# Mutating a helical minibinder against a PsbP C-terminal domain-containing protein

An exposed β-sheet poses a mixed chemical problem: a binder has to cover its nonpolar side chains without leaving the polar groups among them buried and unpaired. The site on this target, a PsbP C-terminal domain-containing protein from Triparma, interspersed leucine and phenylalanine with serine, threonine and glutamine, and was bordered by short helices and loops. All structures and outcomes described here came from computational prediction, and none was measured in a laboratory.

Target sequence: MDSSAADQEWKEYKDPNYNFLLAYPSNYIYTTQTLSDRRVLNLFVSPSTPSTSIFISYTPVRDDYTSLASFGSVDQVGQMTILPKSSLAGTGISSSMVSSVSKNDAYFFDYKVKVSEEDKHLRTIFTMCDGVNGAAGKVLVTVTGQCREEDYEGVKGVFDKVEESFKKVKG

Starting minibinder, 69 residues: MSRRERIRERVRGMSERERILLKAFVIILITVVALMIAIEKMQGRDSEDLEKELKLLMKVLEELEEQLQ

This is the structural model for those sequences.
């Protein structure tokens, strides 16, 4: 059983290339995945429930995009990235939005996805981050907590803490 | 040998527990890659490599589902 956020020990993840940090459960397994285009994903996987994880993705941002609003409003970004009018359309994958909020220079999405016969619950932060320590350019960072819907009530406190702990740092 | 045949052979060599764990991981990757494709498209950028990744992941998922029946 994953413990509630109140009983859980936490570890800090400070990104080596971009100006953000967050907390994650100390017993989650940190691993990386390299995609075919050489992009690297950071994953923190629950050891007791491997279908539950936190992942971080990084997408380079065009030079003329100066802020998160360059992508559109929170509702427009949600429609284009999460809802059925996104790249998921036509794949047999369905989604629905629970809530979308713009705050603290970030967009916060709470949503559900069905892949095959698995119902999933997801919480995603979108925000623009700047390079540090010699890394160049801006990236759109996404931080997602995800799990099976049946596990969500037991793990949502973890996702709450990850979102509360997320902050940009001065580089 | 076709890509689907290579996938089928690799999956056939796994235990049922390994197939279940891989399926969970593949579903996570499908979600992530689909999101990354959407972000590239919002910027008007080419997403062909990510789209190929997504198609591969969907084929792996199909094979896993067939073998777990």
């Amino acid at each position: 059983m994953d413990s509630s956020a109140a009983d859980q020990e936490w570890k800090e993840y400070k990104d080596p290339n971009y100006n953000f940090l967050l907390a994650y459960p100390s017993n989650y397994i940190y691993t990386t995945q390299t995609l075919s285009d050489r992009r690297v994903l950071n994953l923190f996987v629950s050891p007791s429930t491997p279908s539950t994880s936190i992942f971080i993705s990084y997408t380079p941002v065009r030079d003329d995009y100066t802020s998160l609003a360059s992508f559109g409003s929170v509702d427009q970004v949600g429609q284009m990235t999460i809802l059925p009018k996104s790249s998921l359309a036509g794949t047999g994958i369905s989604s629905s939005m629970v809530s979308s909020v713009s705050k603290n220079d970030a967009y916060f999405f709470d949503y559900k996805v069905k892949v095959s016969e698995e119902d999933k619950h997801l919480r995603t932060i979108f925000t623009m981050c700047d390079g540090v320590n010699g890394a160049a350019g801006k990236v759109l960072v996404t931080v997602t907590g995800q799990c099976r819907e049946e596990d969500y009530e037991g793990v949502k406190g973890v996702f709450d803490k990850v979102e509360e702990s997320f902050k940009k740092v001065k580089g | 040998m076709s890509r689907r045949e290579r996938i089928r052979e690799r999956v056939r060599g796994m235990s049922e527990r390994e197939r279940i764990l891989l399926k969970a991981f593949v579903i996570i990757l499908i979600t992530v890659v689909a999101l990354m494709i959407a972000i590239e498209k919002m910027q008007g950028r080419d997403s062909e490599d990510l789209e190929k990744e997504l198609k591969l992941l969907m084929k792996v998922l199909e094979e896993l589902e067939e073998q777990l029946q």

The binder's second helix lay against the sheet, where its Val32 met target Leu41 and Phe55, and its Leu35 and Ile39 met target Phe126. Its third helix added hydrogen bonds to target Ser36 and Ser116. In each round, a script mutated the incumbent, the best binder design so far.

1. The mutations p.Leu50Pro and p.Glu53Gln reduced predicted binding. In the binder's third helix, Glu53 had hydrogen-bonded to the side chain and backbone of target Ser36, whereas Gln53 found no lasting partner. Binder position 50 only grazed the target before and after. Proline lacks the amide hydrogen needed within a helix, so it may have disturbed this segment. The starting design remained the incumbent.

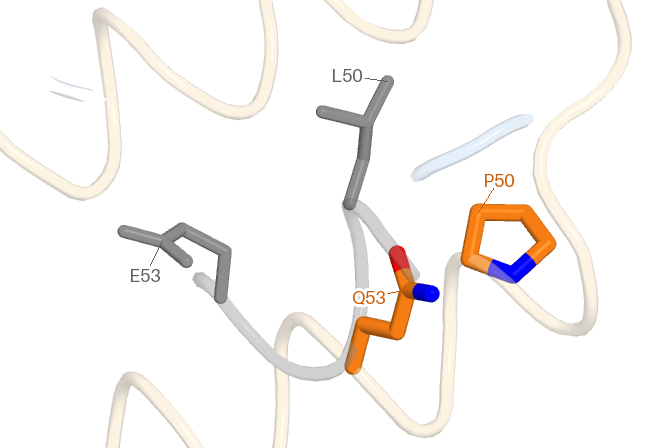
Mutations p.Leu50Pro and p.Glu53Gln, with the old binder laid onto the new pose; close-ups show old side chains gray, new ones orange and target residues blue, though none is near enough to appear here. Here and below, any dashes link polar atoms that lie close in one sampled model; the text follows the consensus of the predictions, so the two can differ.

2. Combining p.Ile27Lys with p.Ile39Trp gave a poorer predicted binder, which was discarded. In the second helix, Lys27 formed a salt bridge with target Glu118 but lost isoleucine's contact with target Val115. Binder Ile39 had fitted against target Thr59, Phe126 and Leu140, while tryptophan lay against target Thr81 and Thr142 instead. The indole may have been too large for the original recess.

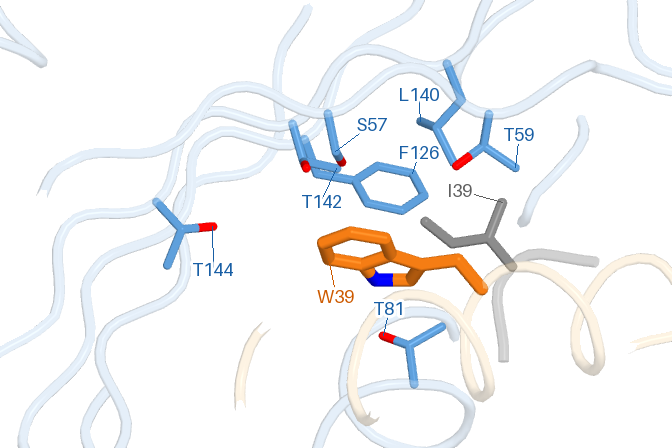
Mutation p.Ile39Trp among target Thr59, Thr81, Phe126, Leu140 and Thr142.

3. With p.Ile27Arg and p.Ala38His, predicted binding was essentially unchanged. Binder Arg27 paired with target Glu118 at the expense of packing against Val115 and Lys120. Binder His38 kept alanine's contact with target Thr81, hydrogen-bonded to its backbone and reached target Pro84 and Leu88. Gains and losses may have balanced, and neither mutation was kept.

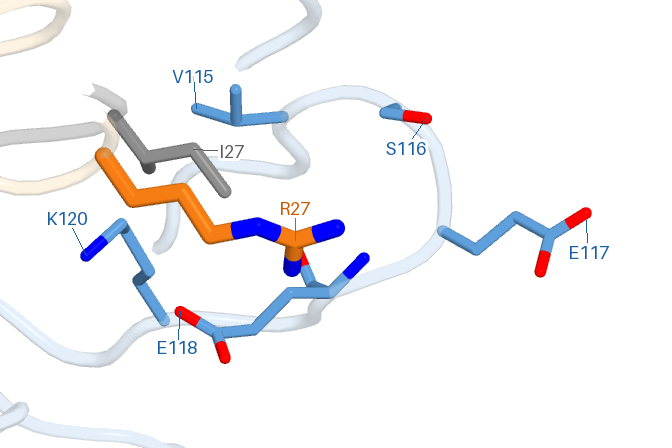
Mutation p.Ile27Arg beside target Val115, Glu118 and Lys120.

4. The pair p.Thr31Leu and p.Met36Leu increased predicted affinity and became the incumbent. Binder Thr31, midway along the second helix, had scarcely reached the target, but leucine packed against target Val113, Leu122 and Gln146. Binder Leu36 retained only target Arg39 from methionine's broader set of neighbors. Filling a largely nonpolar space at position 31 was a plausible explanation, although the two mutations were not tested separately.

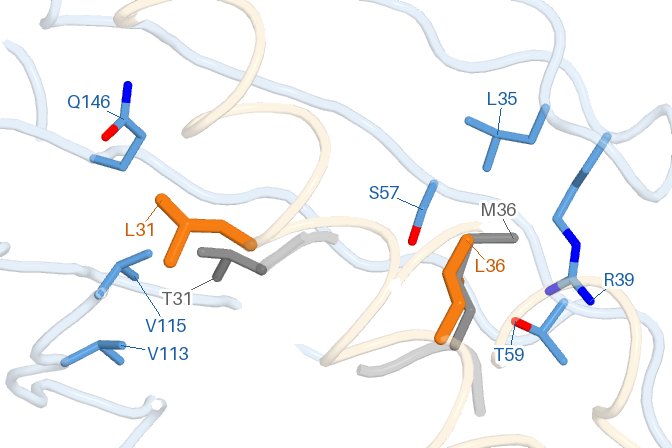
Mutations p.Thr31Leu and p.Met36Leu with target Arg39, Val113 and Gln146.

5. Introducing p.Ile27Tyr and p.Met58Gln left predicted affinity about level. Binder Tyr27 added target Val115 to the existing contacts with Glu118 and Lys120. In the third helix, Gln58 exchanged methionine's packing against target Ile93 for a hydrogen bond to the backbone of target Thr91. The incumbent stood.

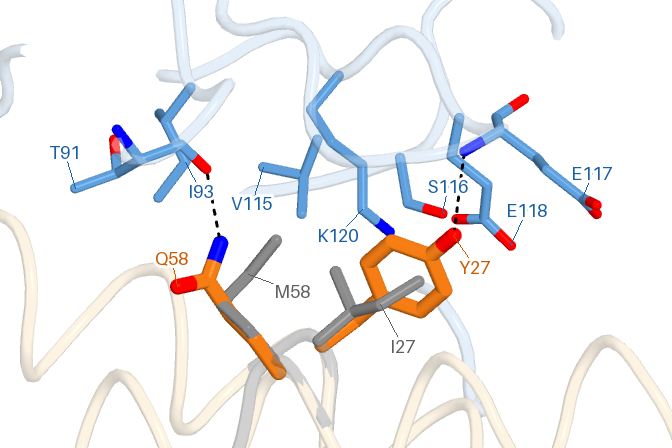
Mutations p.Ile27Tyr and p.Met58Gln near target Thr91, Ile93, Val115 and Glu118.

6. After p.Glu40Trp and p.Arg45Val, predicted affinity decreased sharply, and both were rejected. Binder Glu40 had formed a salt bridge with target Arg39, whereas tryptophan made no stable contact. In the binder's adjoining loop, valine could not replace the hydrogen bond from Arg45 to the backbone of target Pro60. Binder Leu31 also lost target Val113 and Leu122, suggesting that the disturbance spread along the helix.

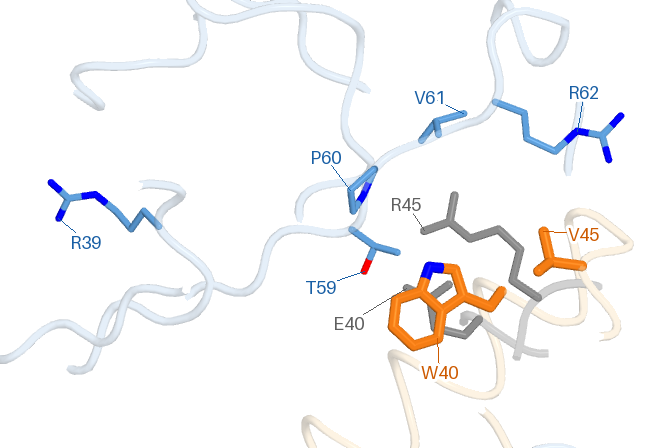
Mutations p.Glu40Trp and p.Arg45Val opposite target Arg39, Pro60 and Arg62.

7. Mutations p.Arg45Glu and p.Met58Ile were expected neither to help nor to hurt, and were not retained. Binder Glu45 lost the bond to target Pro60 and only brushed Arg62, while binder position 58 switched from target Ile93 to Thr91. The loop arginine thus appeared dispensable, casting suspicion on Trp40 in round 6.

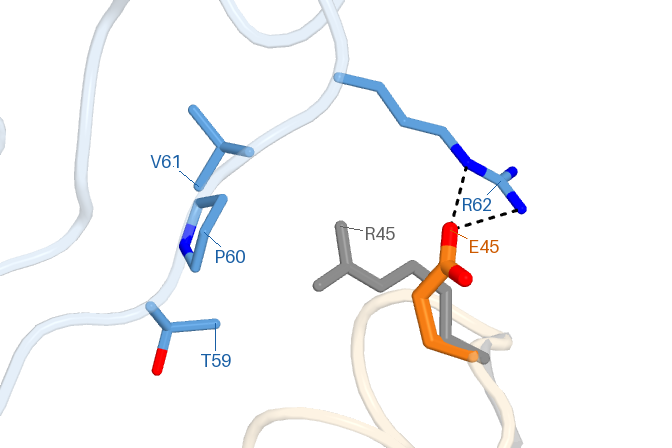
Mutation p.Arg45Glu beside target Thr59 through Arg62.

8. The variant carrying p.Lys41Asn and p.Arg45Gln was a comparable predicted binder and was set aside. Binder Lys41 had rested on target Ser87, which the shorter asparagine hardly reached. Binder Gln45 also gave up the bond to target Pro60. These peripheral contacts seemed to contribute little.

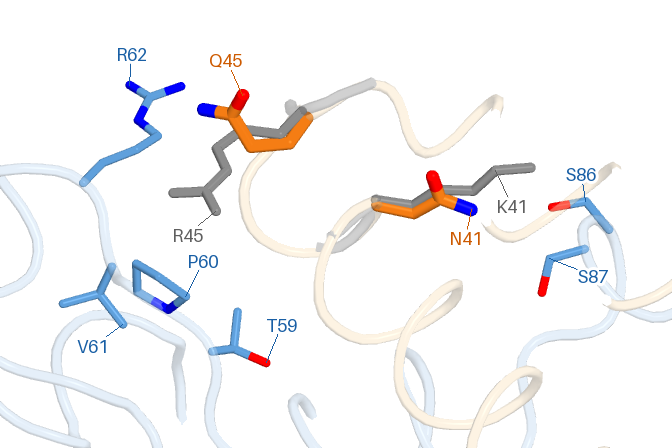
Mutations p.Lys41Asn and p.Arg45Gln near target Pro60, Arg62 and Ser87.

9. Together, p.Val33Leu and p.Ala34Met made little difference to predicted binding. Binder Met34 extended to target Leu88 and Val113, where alanine had made at most glancing contact, but binder Leu33 had no consistent partner. The third helix lost its hydrogen bonds involving backbone groups at target Ser36, perhaps offsetting the new packing. Neither mutation was adopted.

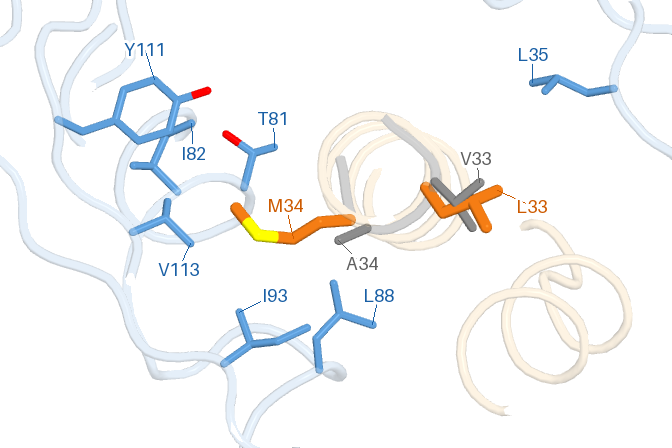
Mutations p.Val33Leu and p.Ala34Met with target Leu35, Leu88 and Val113.

10. With p.Ala24Thr and p.Leu36Asn, predicted affinity held steady, and the incumbent stayed. Binder Thr24 settled against target Ser51, which alanine had only skimmed. Binder Asn36 remained against target Arg39 and hydrogen-bonded to target Thr59. Because an amide must shed water to form such a bond, the net benefit may have been small.

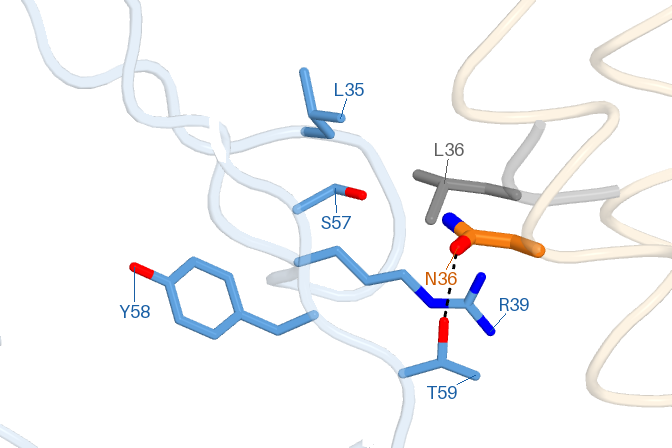
Mutation p.Leu36Asn beside target Arg39, Ser57 and Thr59.

11. The shortening mutations p.Leu31Val and p.Glu53Asp left predicted binding about the same and were not kept. Binder Val31 lost target Val113 and Leu122 but held Gln146 and gained Lys120. Binder Asp53 preserved glutamate's hydrogen bonding to target Ser36. Each smaller side chain apparently did enough of its predecessor's work.

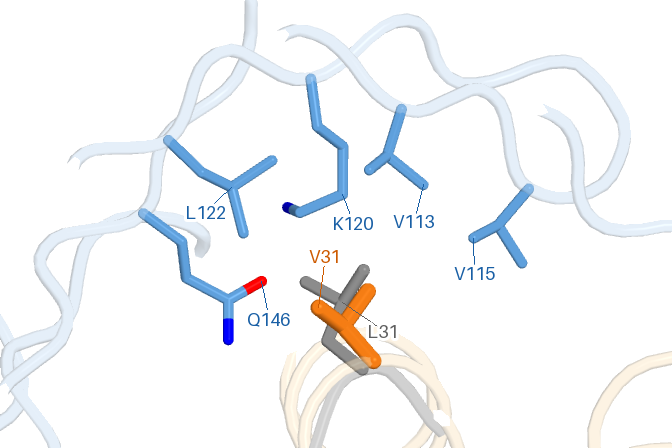
Mutation p.Leu31Val among target Val113, Lys120, Leu122 and Gln146.

12. Pairing p.Ala24Glu with p.Gln43Met produced no clear change in predicted affinity. Binder Glu24 gained a salt bridge to target Arg148 but approached the like charge of target Glu118. Binder Met43 traded glutamine's hydrogen bonds with target Pro60 and Arg62 for packing against Thr59, Val61 and Leu140. Both exchanges plausibly cost what they earned, and the incumbent remained.

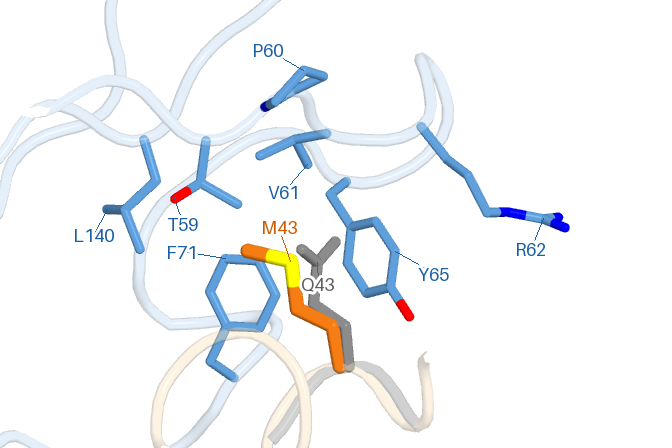
Mutation p.Gln43Met with target Pro60, Val61, Phe71 and Leu140.

13. Mutations p.Ile27Leu and p.Glu53Leu were neutral for predicted binding and went no further. Binder Leu27 kept target Glu118 and exchanged Lys120 for Val115. Binder Leu53 could not hydrogen-bond to target Ser36 through its side chain. Either that bonding mattered little, or a new salt bridge from binder Lys23 to target Glu118 helped compensate.

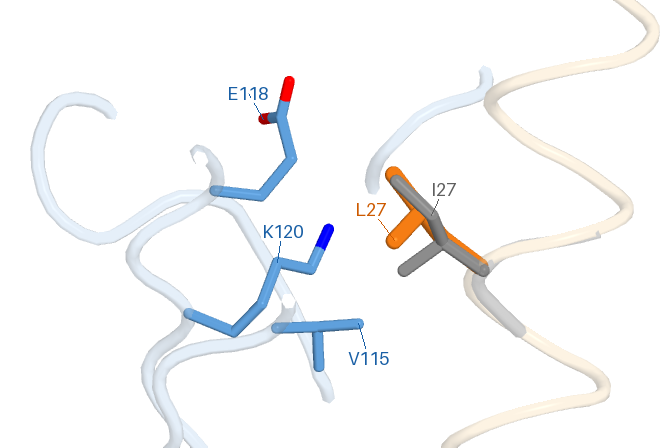
Mutation p.Ile27Leu beside target Val115, Glu118 and Lys120.

14. The combination of p.Ile39Tyr and p.Glu40Ser yielded similar predicted affinity, but in a different pose. Binder Tyr39 left isoleucine's recess for target Pro50 and Ser51 and hydrogen-bonded to target Arg148. Binder Ser40 offered nothing in place of the salt bridge. This result could not show that the original arrangement tolerated either mutation, and neither was kept.

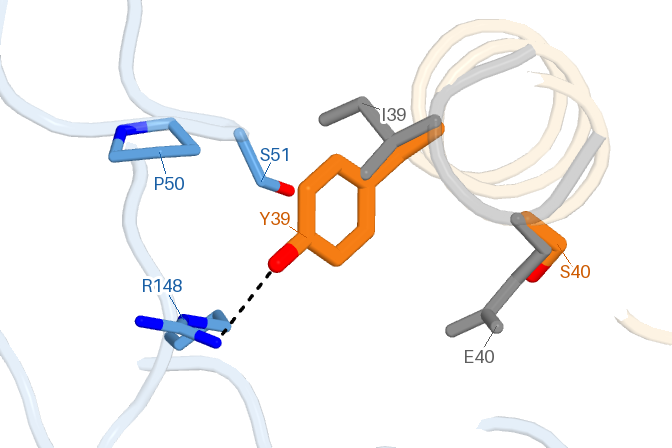
Mutations p.Ile39Tyr and p.Glu40Ser, with the old binder laid onto the new pose, and target Pro50, Ser51 and Arg148.

15. Under p.Gln43Ile and p.Glu53Gln, predicted binding was effectively unchanged, as was the incumbent. Binder Ile43 still touched target Phe71 but lost the hydrogen bonds to target Pro60 and Arg62. Binder Gln53 this time maintained the bonding to target Ser36, making proline the likelier cause of the decline in round 1.

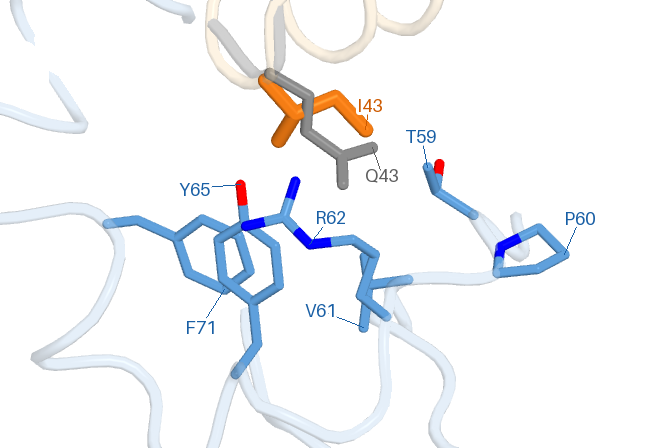
Mutation p.Gln43Ile near target Pro60, Arg62, Tyr65 and Phe71.

16. The design with p.Leu31Ala and p.Leu36Met was a poorer predicted binder and was dropped. Binder Ala31 lost all of leucine's packing against target Val113, Leu122 and Gln146, while the restored Met36 touched target Leu35 and Arg39. This supported the value of filling the space at binder position 31, although, as in round 4, a penalty from methionine could not be excluded.

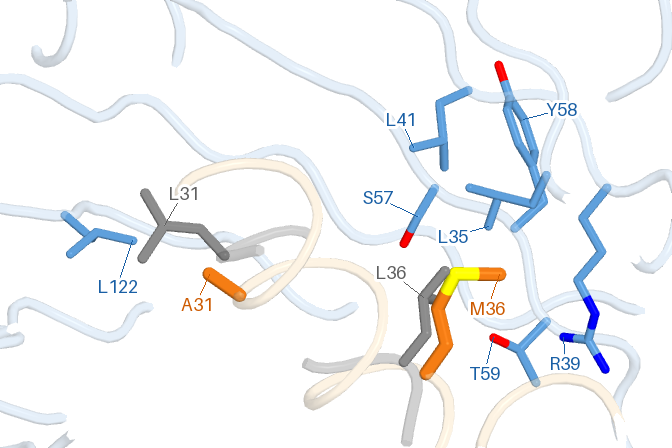
Mutations p.Leu31Ala and p.Leu36Met with target Leu35, Arg39 and Leu122.

17. Introducing p.Val33Ile and p.Leu36Phe neither improved nor reduced predicted binding appreciably. Binder Phe36 spread beyond target Arg39 to Leu35 and Ser57, while binder Ile33 lost valine's faint contact with target Leu35. There was evidently room for a ring, but the broader coverage brought no overall advantage, and the pair was not retained.

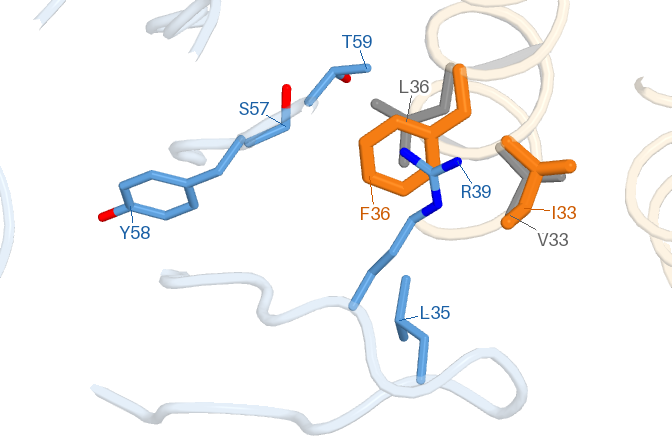
Mutations p.Val33Ile and p.Leu36Phe beside target Leu35, Arg39 and Ser57.

18. Mutations p.Phe25Tyr and p.Leu36Arg gave a roughly equivalent predicted binder in another pose. Binder position 25 moved from target Gln33 and Leu43 to Thr81, Ile82, Leu88 and Tyr111. Binder Arg36 paired with target Glu118 and bonded to the backbone of target Val115. Repulsion from target Arg39, leucine's former neighbor, may have encouraged the move. The incumbent was kept.

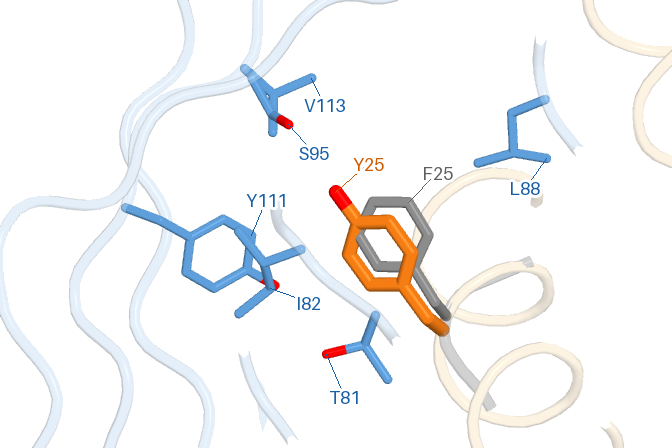
Mutation p.Phe25Tyr, with the old binder laid onto the new pose, and target Thr81, Ile82, Leu88 and Tyr111.

19. With p.Val32Ala and p.Lys59Met, predicted binding improved, and both mutations were kept. Binder Ala32 retained valine's contacts with target Leu41 and Phe55, while neither residue at binder position 59 engaged the target steadily. Binder Leu29, Leu31 and Val33 gained packing against target Gln33, Phe55 and Leu35, respectively. The smaller alanine may have let the helix settle closer to the sheet; the contacts did not explain any contribution from Met59.

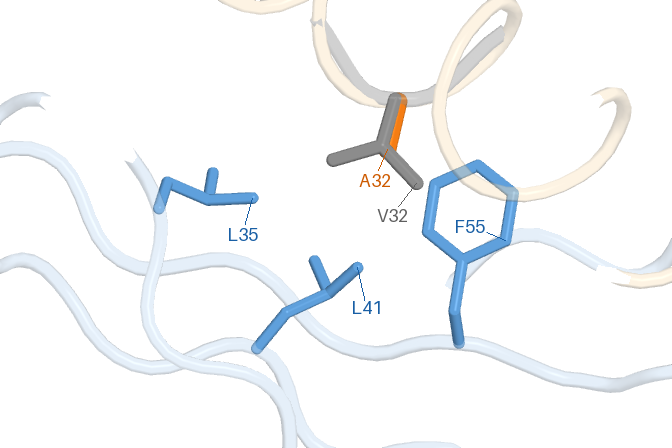
Mutation p.Val32Ala opposite target Leu35, Leu41 and Phe55.

The best design overall came from round 19 and carried p.Thr31Leu, p.Val32Ala, p.Met36Leu and p.Lys59Met. It was a far better predicted binder than the starting design, and its interface was modelled with confidence.

Final sequence: MSRRERIRERVRGMSERERILLKAFVIILILAVALLIAIEKMQGRDSEDLEKELKLLMMVLEELEEQLQ

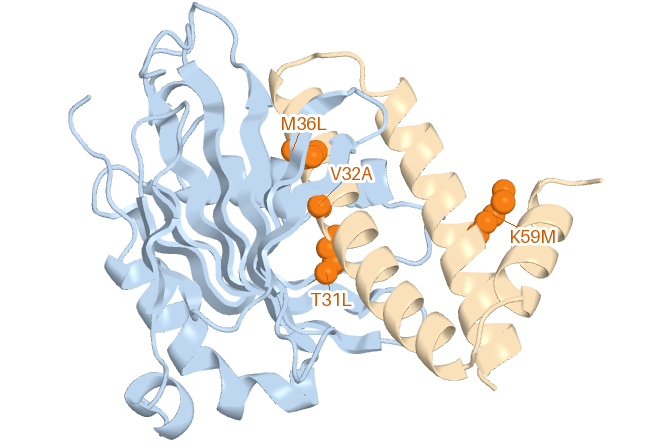
The whole final complex, with the target pale blue, the binder pale orange and side chains that differ from the start as orange spheres.

For this target, the predictions favored a largely nonpolar helix fitted closely to the sheet. At its center, binder Leu31 reached target Phe55, Val113, Leu122 and Gln146, next to a small Ala32 over target Leu41 and Phe55. Valine also served at position 31, whereas designs with threonine or alanine there fared worse. Binder Leu35 and Ile39 covered the area around target Phe126, and binder Met42 lay against target Phe71, Val77, Met80 and Thr81. Binder Glu40 supplied a carboxylate for target Arg39. These preferences remained inferences, since mutations came in pairs and binder positions 35 and 42 were never varied.

The predictions were more permissive at binder positions 27, 43, 45, 53 and 58, where polar contacts could be gained or lost with little net effect. Binder position 36 accepted leucine, asparagine or phenylalanine. The results argued against proline within the third helix and tryptophan at binder position 39 or 40. Designs with tyrosine at 39 or arginine at 36 changed pose without a predicted gain. Overall, the predictions favored aliphatic side chains sized to the available space, with the flanking salt bridge preserved.